# Nanobody edits against bacterial ribonuclease P protein

Target, the protein component of bacterial ribonuclease P: MSPLSWPRSRRLLASSRFTACYEQGRKFYTRHFVLFVLSRVDAGEGLRLGLTVSRKVGRAVRRNRIRRVLREFFRLHQEDIDRPFDIVVVPKRNLDPKTVDLALVEQEFPPVLSRVLREAPAAAHHERP

Starting nanobody: ELQLVESGGGLVQAGGSLTVSCAASGFTFSLNKMHWSRQAPGKERELVATINIFGVKKYADTVKGRFTISRDNAKNTLYLQMNSLKPEDTAMYYCAREGRGRRGNLYWGQGTQVTVSG

In silico complex, binder last:
């Protein structure tokens, strides 16, 4: 089976967008990850994903595997997340990088993403009086 | 082995309410998008409601506002609460699953009959 595509529009690329997620986004926690979620008001449809996997997590091969696994999870489920969110995912210090695979992410992320979809601010952030 | 067993159907008067349920086994329920469909006599099977692994729900226009899909992953059970029932809701109701991320084979249960009189 060919996997679903993961176009550039799904990727959070600019450092300013990462900063916005950290400063203005709401935090959600899994056992081994933190998700910073920021609702967009005027951006394109669907989620955009940023990954912050610092050198403290491990060697480059391990970090790239973590990124690949996280992208794979979101790619497989992108059509099921029907909100314009910017999401930045950051491993916690308690993550053993050797244990990361799709099964781990599929165990941890759905319950938290269910909360995100239920509790995140409404998409319309505005300053109307 | 994969099993989907619907139950809770029956005869109900128009305007009434009924909940049907679907017991699932043989697969990881929490990682599968689930659907309710229905088929009235002489008609094509139609999609009624879906719920994905994140709990996002979608409904056919004909049932929106009257029906609620839900899931209990601890009990491996899918539900359809049907309110304000109409005679045109009379149908065999089927539970179905779809594989994660890949458009795998849909697997259907045997169905449970809902009959709305009046």
């Amino acid at each position: 089976m060919s996997p679903l595509s993961w176009p550039r529009s799904r990727r959070l690329l600019a450092s300013s967008r990462f900063t916005a997620c950290y400063e203005q986004g709401r935090k959600f926690y899994t056992r081994h990850f933190v998700l910073f979620v920021l609702s967009r008001v005027d951006a394109g449809e669907g989620l955009r994903l940023g990954l912050t996997v610092s050198r403290k997590v491990g060697r480059a091969v391990r970090r790239n595997r973590i990124r690949r696994v996280l992208r794979e999870f979101f790619r497989l489920h992108q059509e099921d997340i029907d909100r314009p969110f910017d999401i930045v995912v950051v491993p916690k210090r308690n993550l053993d990088p050797k244990t990361v695979d799709l099964a781990l992410v599929e165990q941890e992320f759905p319950p938290v993403l269910s909360r995100v979809l239920r509790e995140a601010p409404a998409a319309a952030h505005h300053e109307r009086p | 082995e994969l099993q989907l067993v619907e139950s809770g159907g029956g005869l109900v008067q128009a305007g009434g309410s009924l909940t049907v349920s679907c017991a699932a086994s043989g697969f990881t329920f929490s990682l599968n998008k689930m659907h309710w469909s229905r088929q009235a006599p002489g008609k094509e099977r139609e999609l009624v409601a879906t719920i994905n692994i994140f709990g996002v729900k979608k409904y056919a226009d004909t049932v929106k506002g009257r029906f609620t899909i839900s899931r209990d992953n601890a009990k491996n059970t899918l539900y359809l609460q049907m309110n304000s029932l109409k005679p045109e809701d009379t149908a065999m109701y089927y539970c179905a699953r779809e594989g994660r991320g890949r458009r795998g084979n849909l697997y259907w249960g045997q169905g449970t009959q809902v009959t709305v009189s009046g």

The site is largely helical. The binder's Phe54, in CDR2, lies against target Phe73, His77, Asp80, Ile81, Pro110, Leu113 and Leu117, and its backbone hydrogen-bonds to target Ser114. Around this mostly hydrophobic patch, binder Lys33, Arg100 and Arg103 form salt bridges with target Asp80, Glu106 and Glu79, respectively.

All structures and binding effects here are computed, not measured. Numbering is sequential along each chain and follows no antibody scheme.

## Candidate 1

What does G101A do in CDR3, where the binder's Gly101 only grazes target Leu4 and Leu76?

Result: Computed binding goes up, making this the current lead. The alanine keeps the same light contacts, while binder Arg103 gains a salt bridge to target Asp80. The methyl group may favor a loop shape that suits this arginine.

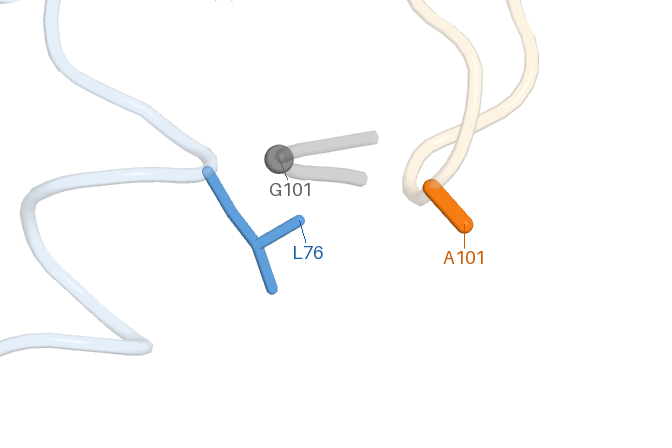
G101A near target Leu76, with the old binder laid onto the new pose, the old residue gray, the new orange and the target blue. Only one of the repeated predictions is pictured each time, with dashes for its possible hydrogen bonds; a bond that most other predictions lack is treated as absent in the text.

## Candidate 2

How does R100K/A101V/R103G fare? In CDR3, Arg100 pairs with target Glu106, Ala101 brushes target Leu4 and Leu76, and Arg103 engages target Asp80 and the Leu76 backbone.

Result: It ranks worse than the current lead. The pose shifts and none of the new residues holds a contact, although binder Phe54 picks up target Phe73. Losing both salt bridges with little in return is a likely cause.

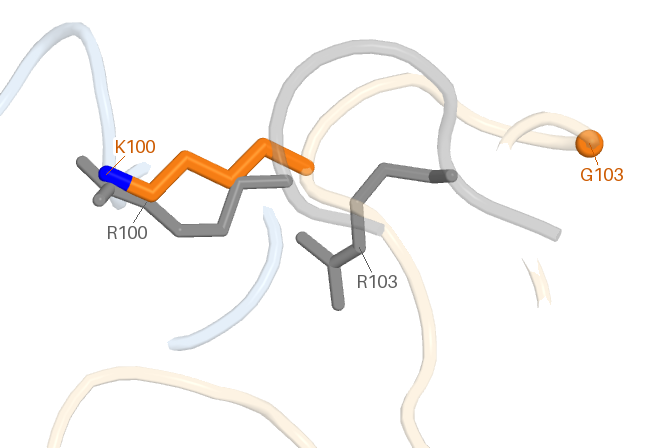
R103G and R100K, with the old binder laid onto the new pose.

## Candidate 3

What follows from N52S/F54A/R102S? In CDR2, Asn52 rests on target Asp80 and hydrogen-bonds to its backbone, and Phe54 covers the hydrophobic patch. CDR3's Arg102 has no stable partner.

Result: The candidate scores far below the current lead and cannot be placed reliably on the target. Removing the aromatic ring probably costs most, since alanine cannot span the patch, but the edits are not separated.

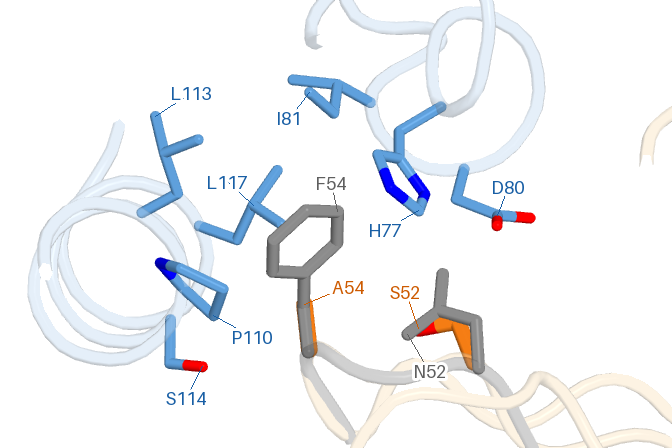
F54A and N52S laid onto the earlier pose, near target His77, Asp80, Ile81 and Leu113.

## Candidate 4

Where does K57T/R100P/A101G rank? CDR2's Lys57 makes no lasting contact, while CDR3's Arg100 pairs with target Glu106 and its Ala101 skims target Leu4 and Leu76.

Result: It ranks worse than the current lead. The proline only grazes target Leu76, and the glycine target Leu4. Binder Phe54 gains target Phe73, but the salt bridges from binder positions 100 and 103 both disappear, which may explain the drop.

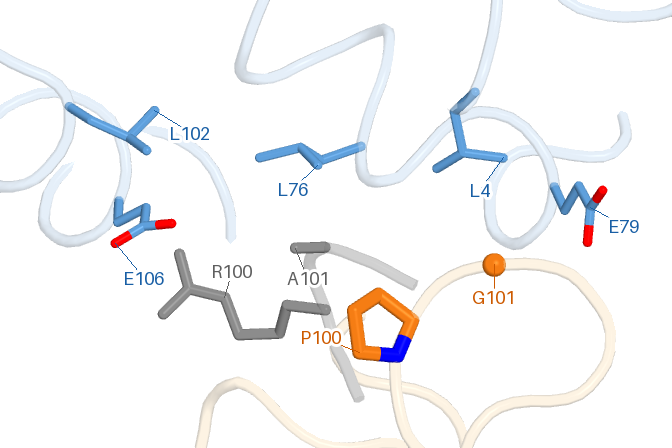
R100P and A101G near target Leu4, Leu76, Glu79 and Glu106.

## Candidate 5

What happens with the larger side chains of K33R/F54W/A101F? CDR1's Lys33 lightly touches target Asp80, binder Phe54 occupies the patch, and binder Ala101 brushes target Leu4 and Leu76.

Result: Computed binding falls far below the current lead's, and no dependable pose emerges. Tryptophan may be too bulky for the patch, though either other edit could contribute.

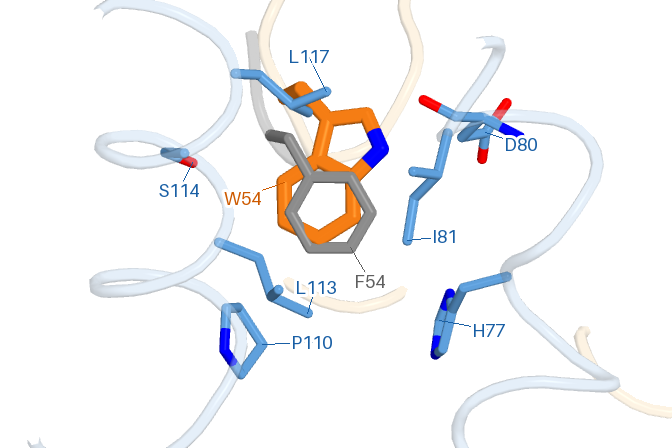
F54W among target His77, Ile81, Pro110, Leu113 and Leu117.

## Candidate 6

How does F54Y/R100P/R103P compare? It adds a hydroxyl to the ring on the patch and replaces the CDR3 arginines paired with target Glu106 and Asp80.

Result: It ranks far worse than the current lead, with its placement uncertain. Burying a hydroxyl among hydrophobic residues can be costly, but this candidate alone cannot distinguish that from the prolines' effect.

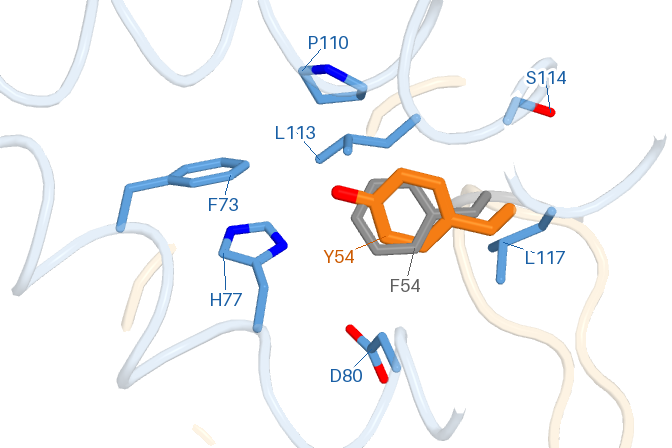
F54Y among target Phe73, His77, Pro110 and Leu113.

## Candidate 7

What about G55L/R100P/R103P? The same arginines, paired with target Glu106 and Asp80, change alongside CDR2's Gly55, which has no stable contact.

Result: This scores above the current lead and replaces it. Binder Pro100 rests against target His77, Pro103 against target Pro3 and Leu4, and Leu55 just reaches target Ser114. Binder Phe54 adds target Phe73. Nonpolar packing from a stiffer loop plausibly offsets the lost salt bridges. Since candidate 6 shares both prolines, F54Y looks like its main liability.

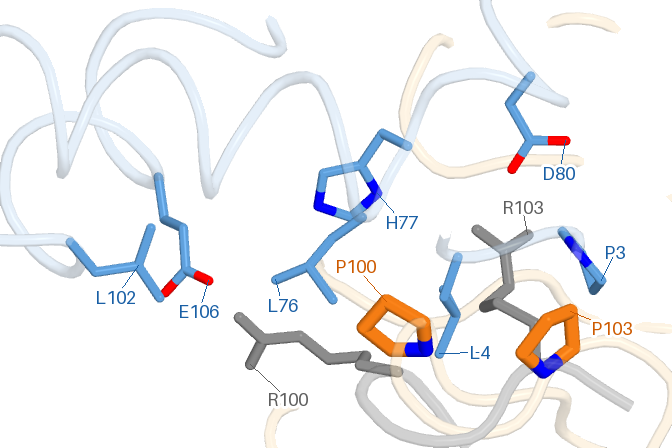
R103P and R100P near target Pro3, Leu4, His77, Asp80 and Glu106.

## Candidate 8

What does N105I do at a CDR3 position with no lasting target contact?

Result: Computed binding is about level, so the current lead stays. Isoleucine finds no partner either, which probably explains the indifference.

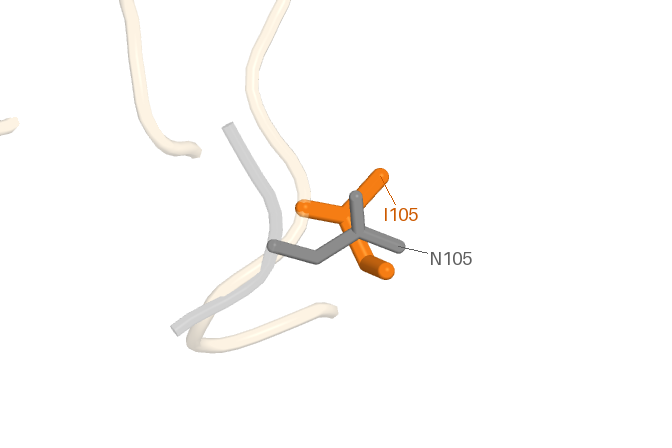
N105I, with no target residue close enough to draw.

## Candidate 9

How does P103L fare, where the CDR3 proline lies against target Pro3 and Leu4?

Result: Computed binding goes down from the current lead. Leucine holds no contact, and binder Pro100 loses its packing against target His77. Hydrophobicity alone seems insufficient; proline's constrained backbone may position this stretch of loop.

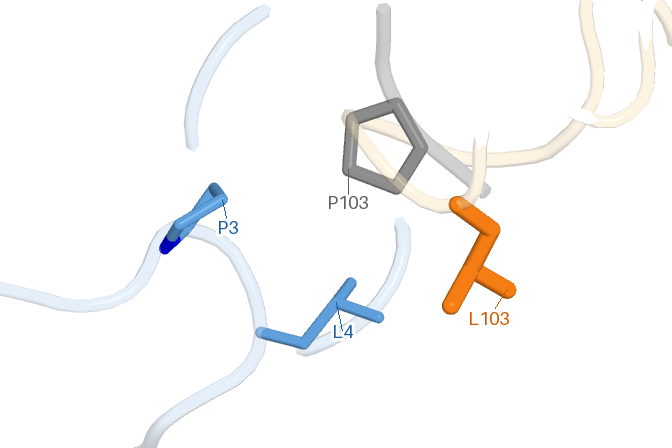
P103L beside target Pro3 and Leu4.

## Candidate 10

What comes of I53M/Y59R/P100Y? In CDR2, Ile53 contacts target His77 and Pro110, and Tyr59 has no steady partner. CDR3's Pro100 also meets target His77.

Result: The candidate ranks worse than the current lead. Methionine keeps the isoleucine's contacts, the arginine stays unengaged, and the new tyrosine lies against target Leu76 and His77 and hydrogen-bonds to target Glu106. However, binder Lys33 loses its salt bridge to target Asp80, which may outweigh those gains.

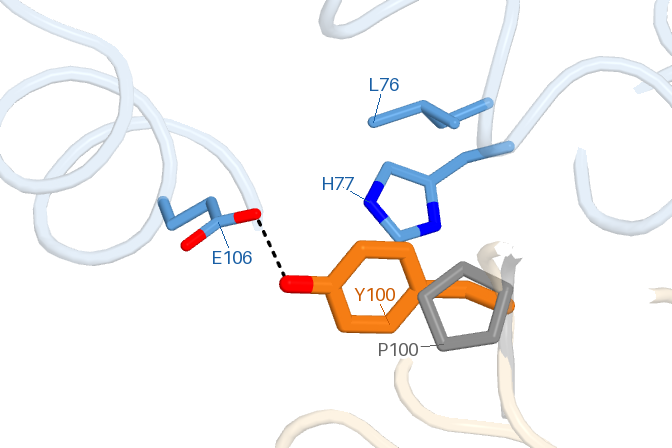
P100Y beside target Leu76, His77 and Glu106.

## Candidate 11

Where does N52Y/L55I/V56T land? In CDR2, Asn52 rests on target Asp80, Leu55 grazes target Ser114, and Val56 meets target Leu117.

Result: It scores far below the current lead, without a trustworthy pose. Tyrosine might crowd target Asp80, and threonine puts a polar group at a hydrophobic contact, but both explanations are conjecture.

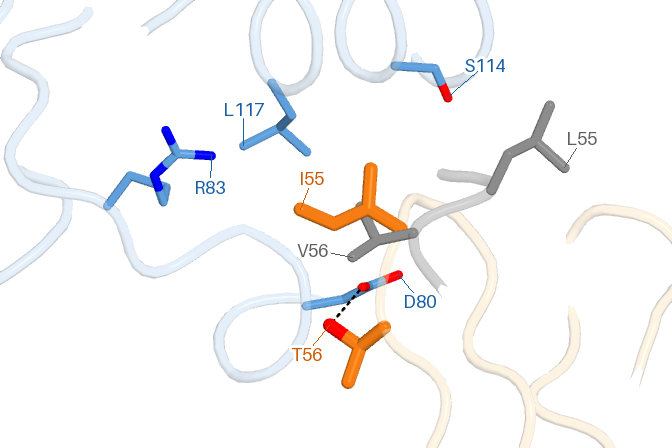
L55I and V56T near target Asp80, Arg83, Ser114 and Leu117.

## Candidate 12

What does K57T/G99E/A101G do? Neither CDR2's Lys57 nor CDR3's Gly99 holds a contact, and binder Ala101 skims target Leu4 and Leu76.

Result: Computed binding rises, and this becomes the current lead. Binder Gly101 forms backbone-to-backbone hydrogen bonds with target Leu4 and Leu76, and binder Pro103 gains target Glu79. The threonine and glutamate have no steady partners. Glycine may let the two-proline loop approach more closely. It forms no such bonds in the start or candidate 4, so context appears to matter, possibly including G99E.

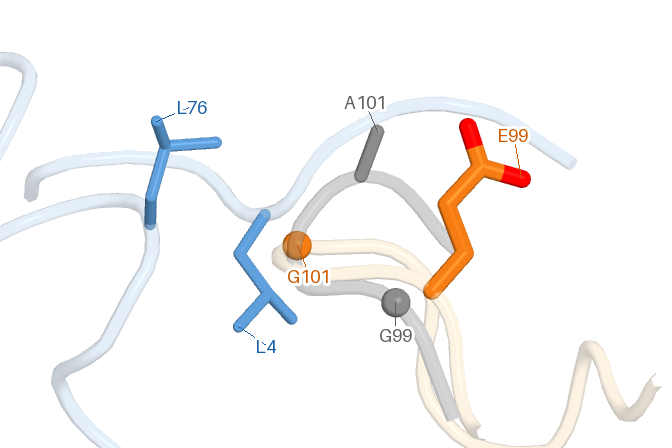
A101G and G99E with target Leu4 and Leu76.

## Candidate 13

How does F54Q/P100Y/P103N compare? Binder Phe54 covers the patch, Pro100 now only brushes target Leu76 and His77, and Pro103 lies against target Leu4 and Glu79.

Result: It ranks far worse than the current lead, and its pose is unresolved. Polar amides probably cannot replace the packing of the phenylalanine and proline rings, though each edit's share is unknown.

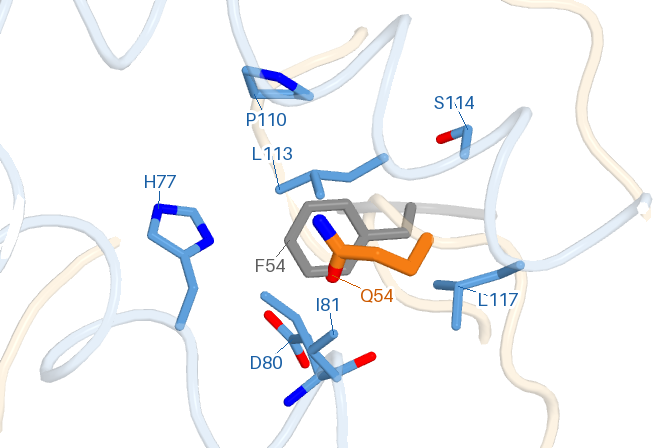
F54Q among target His77, Ile81, Leu113 and Leu117.

## Candidate 14

What happens with I53Y/P100N/R102Y? Binder Ile53 sits against target His77 and Pro110, Pro100 grazes target Leu76 and His77, and Arg102 just reaches target Met1.

Result: Computed binding drops steeply from the current lead, leaving no reliable pose. A tyrosine next to binder Phe54 may crowd the patch, but the CDR3 edits could also be responsible.

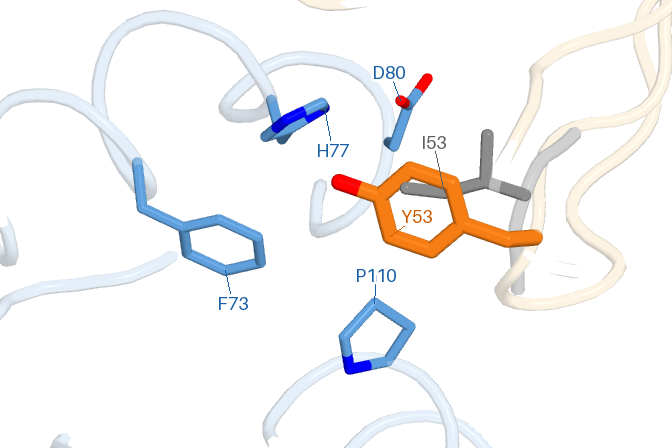
I53Y near target Phe73, His77, Asp80 and Pro110.

## Candidate 15

What does the charge reversal R102D do, where the CDR3 arginine lightly touches target Met1?

Result: It scores below the current lead. Aspartate has no stable contact, and binder Gly101 loses its hydrogen bond to target Leu76, suggesting that the edit disturbs the neighboring backbone.

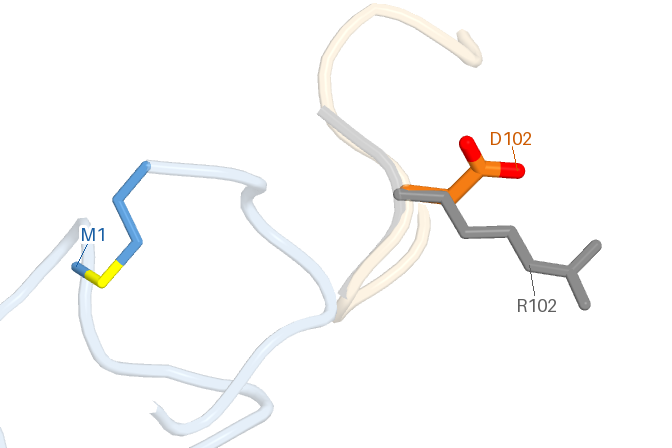
R102D near target Met1.

## What does this target want from a binder?

Candidate 12 is the best overall. It carries G55L/K57T/G99E/R100P/R103P and ranks far better than the start, with moderate confidence in its predicted interface.

Final sequence: ELQLVESGGGLVQAGGSLTVSCAASGFTFSLNKMHWSRQAPGKERELVATINIFLVTKYADTVKGRFTISRDNAKNTLYLQMNSLKPEDTAMYYCAREEPGRPGNLYWGQGTQVTVSG

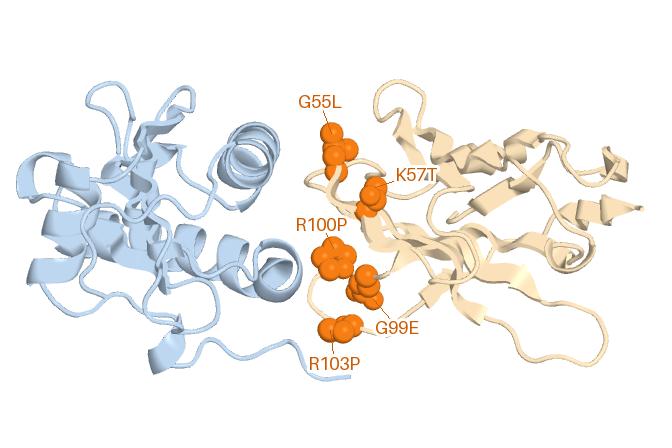
The final complex, with the target pale blue, the binder pale orange and side chains that differ from the start as orange spheres.

The predictions favor phenylalanine at binder position 54, spanning the hydrophobic patch. Beside it, they favor keeping aliphatic Ile53 against target His77 and Pro110, Val56 against target Leu117, and compact Asn52 against target Asp80. In CDR1, Lys33 supplies a positive charge for target Asp80, and Leu31, never varied, contacts target Glu106.

In CDR3, they favor prolines at 100 and 103 around Gly101, a combination that offers close packing and backbone hydrogen bonds to target Leu4 and Leu76.

They disfavor leucine at binder position 103 and aspartate at 102, each tested alone. Alanine, tryptophan, tyrosine or glutamine at 54, and tyrosine at 52 or 53, also look worth avoiding: all accompany large falls in computed binding, though always alongside other edits.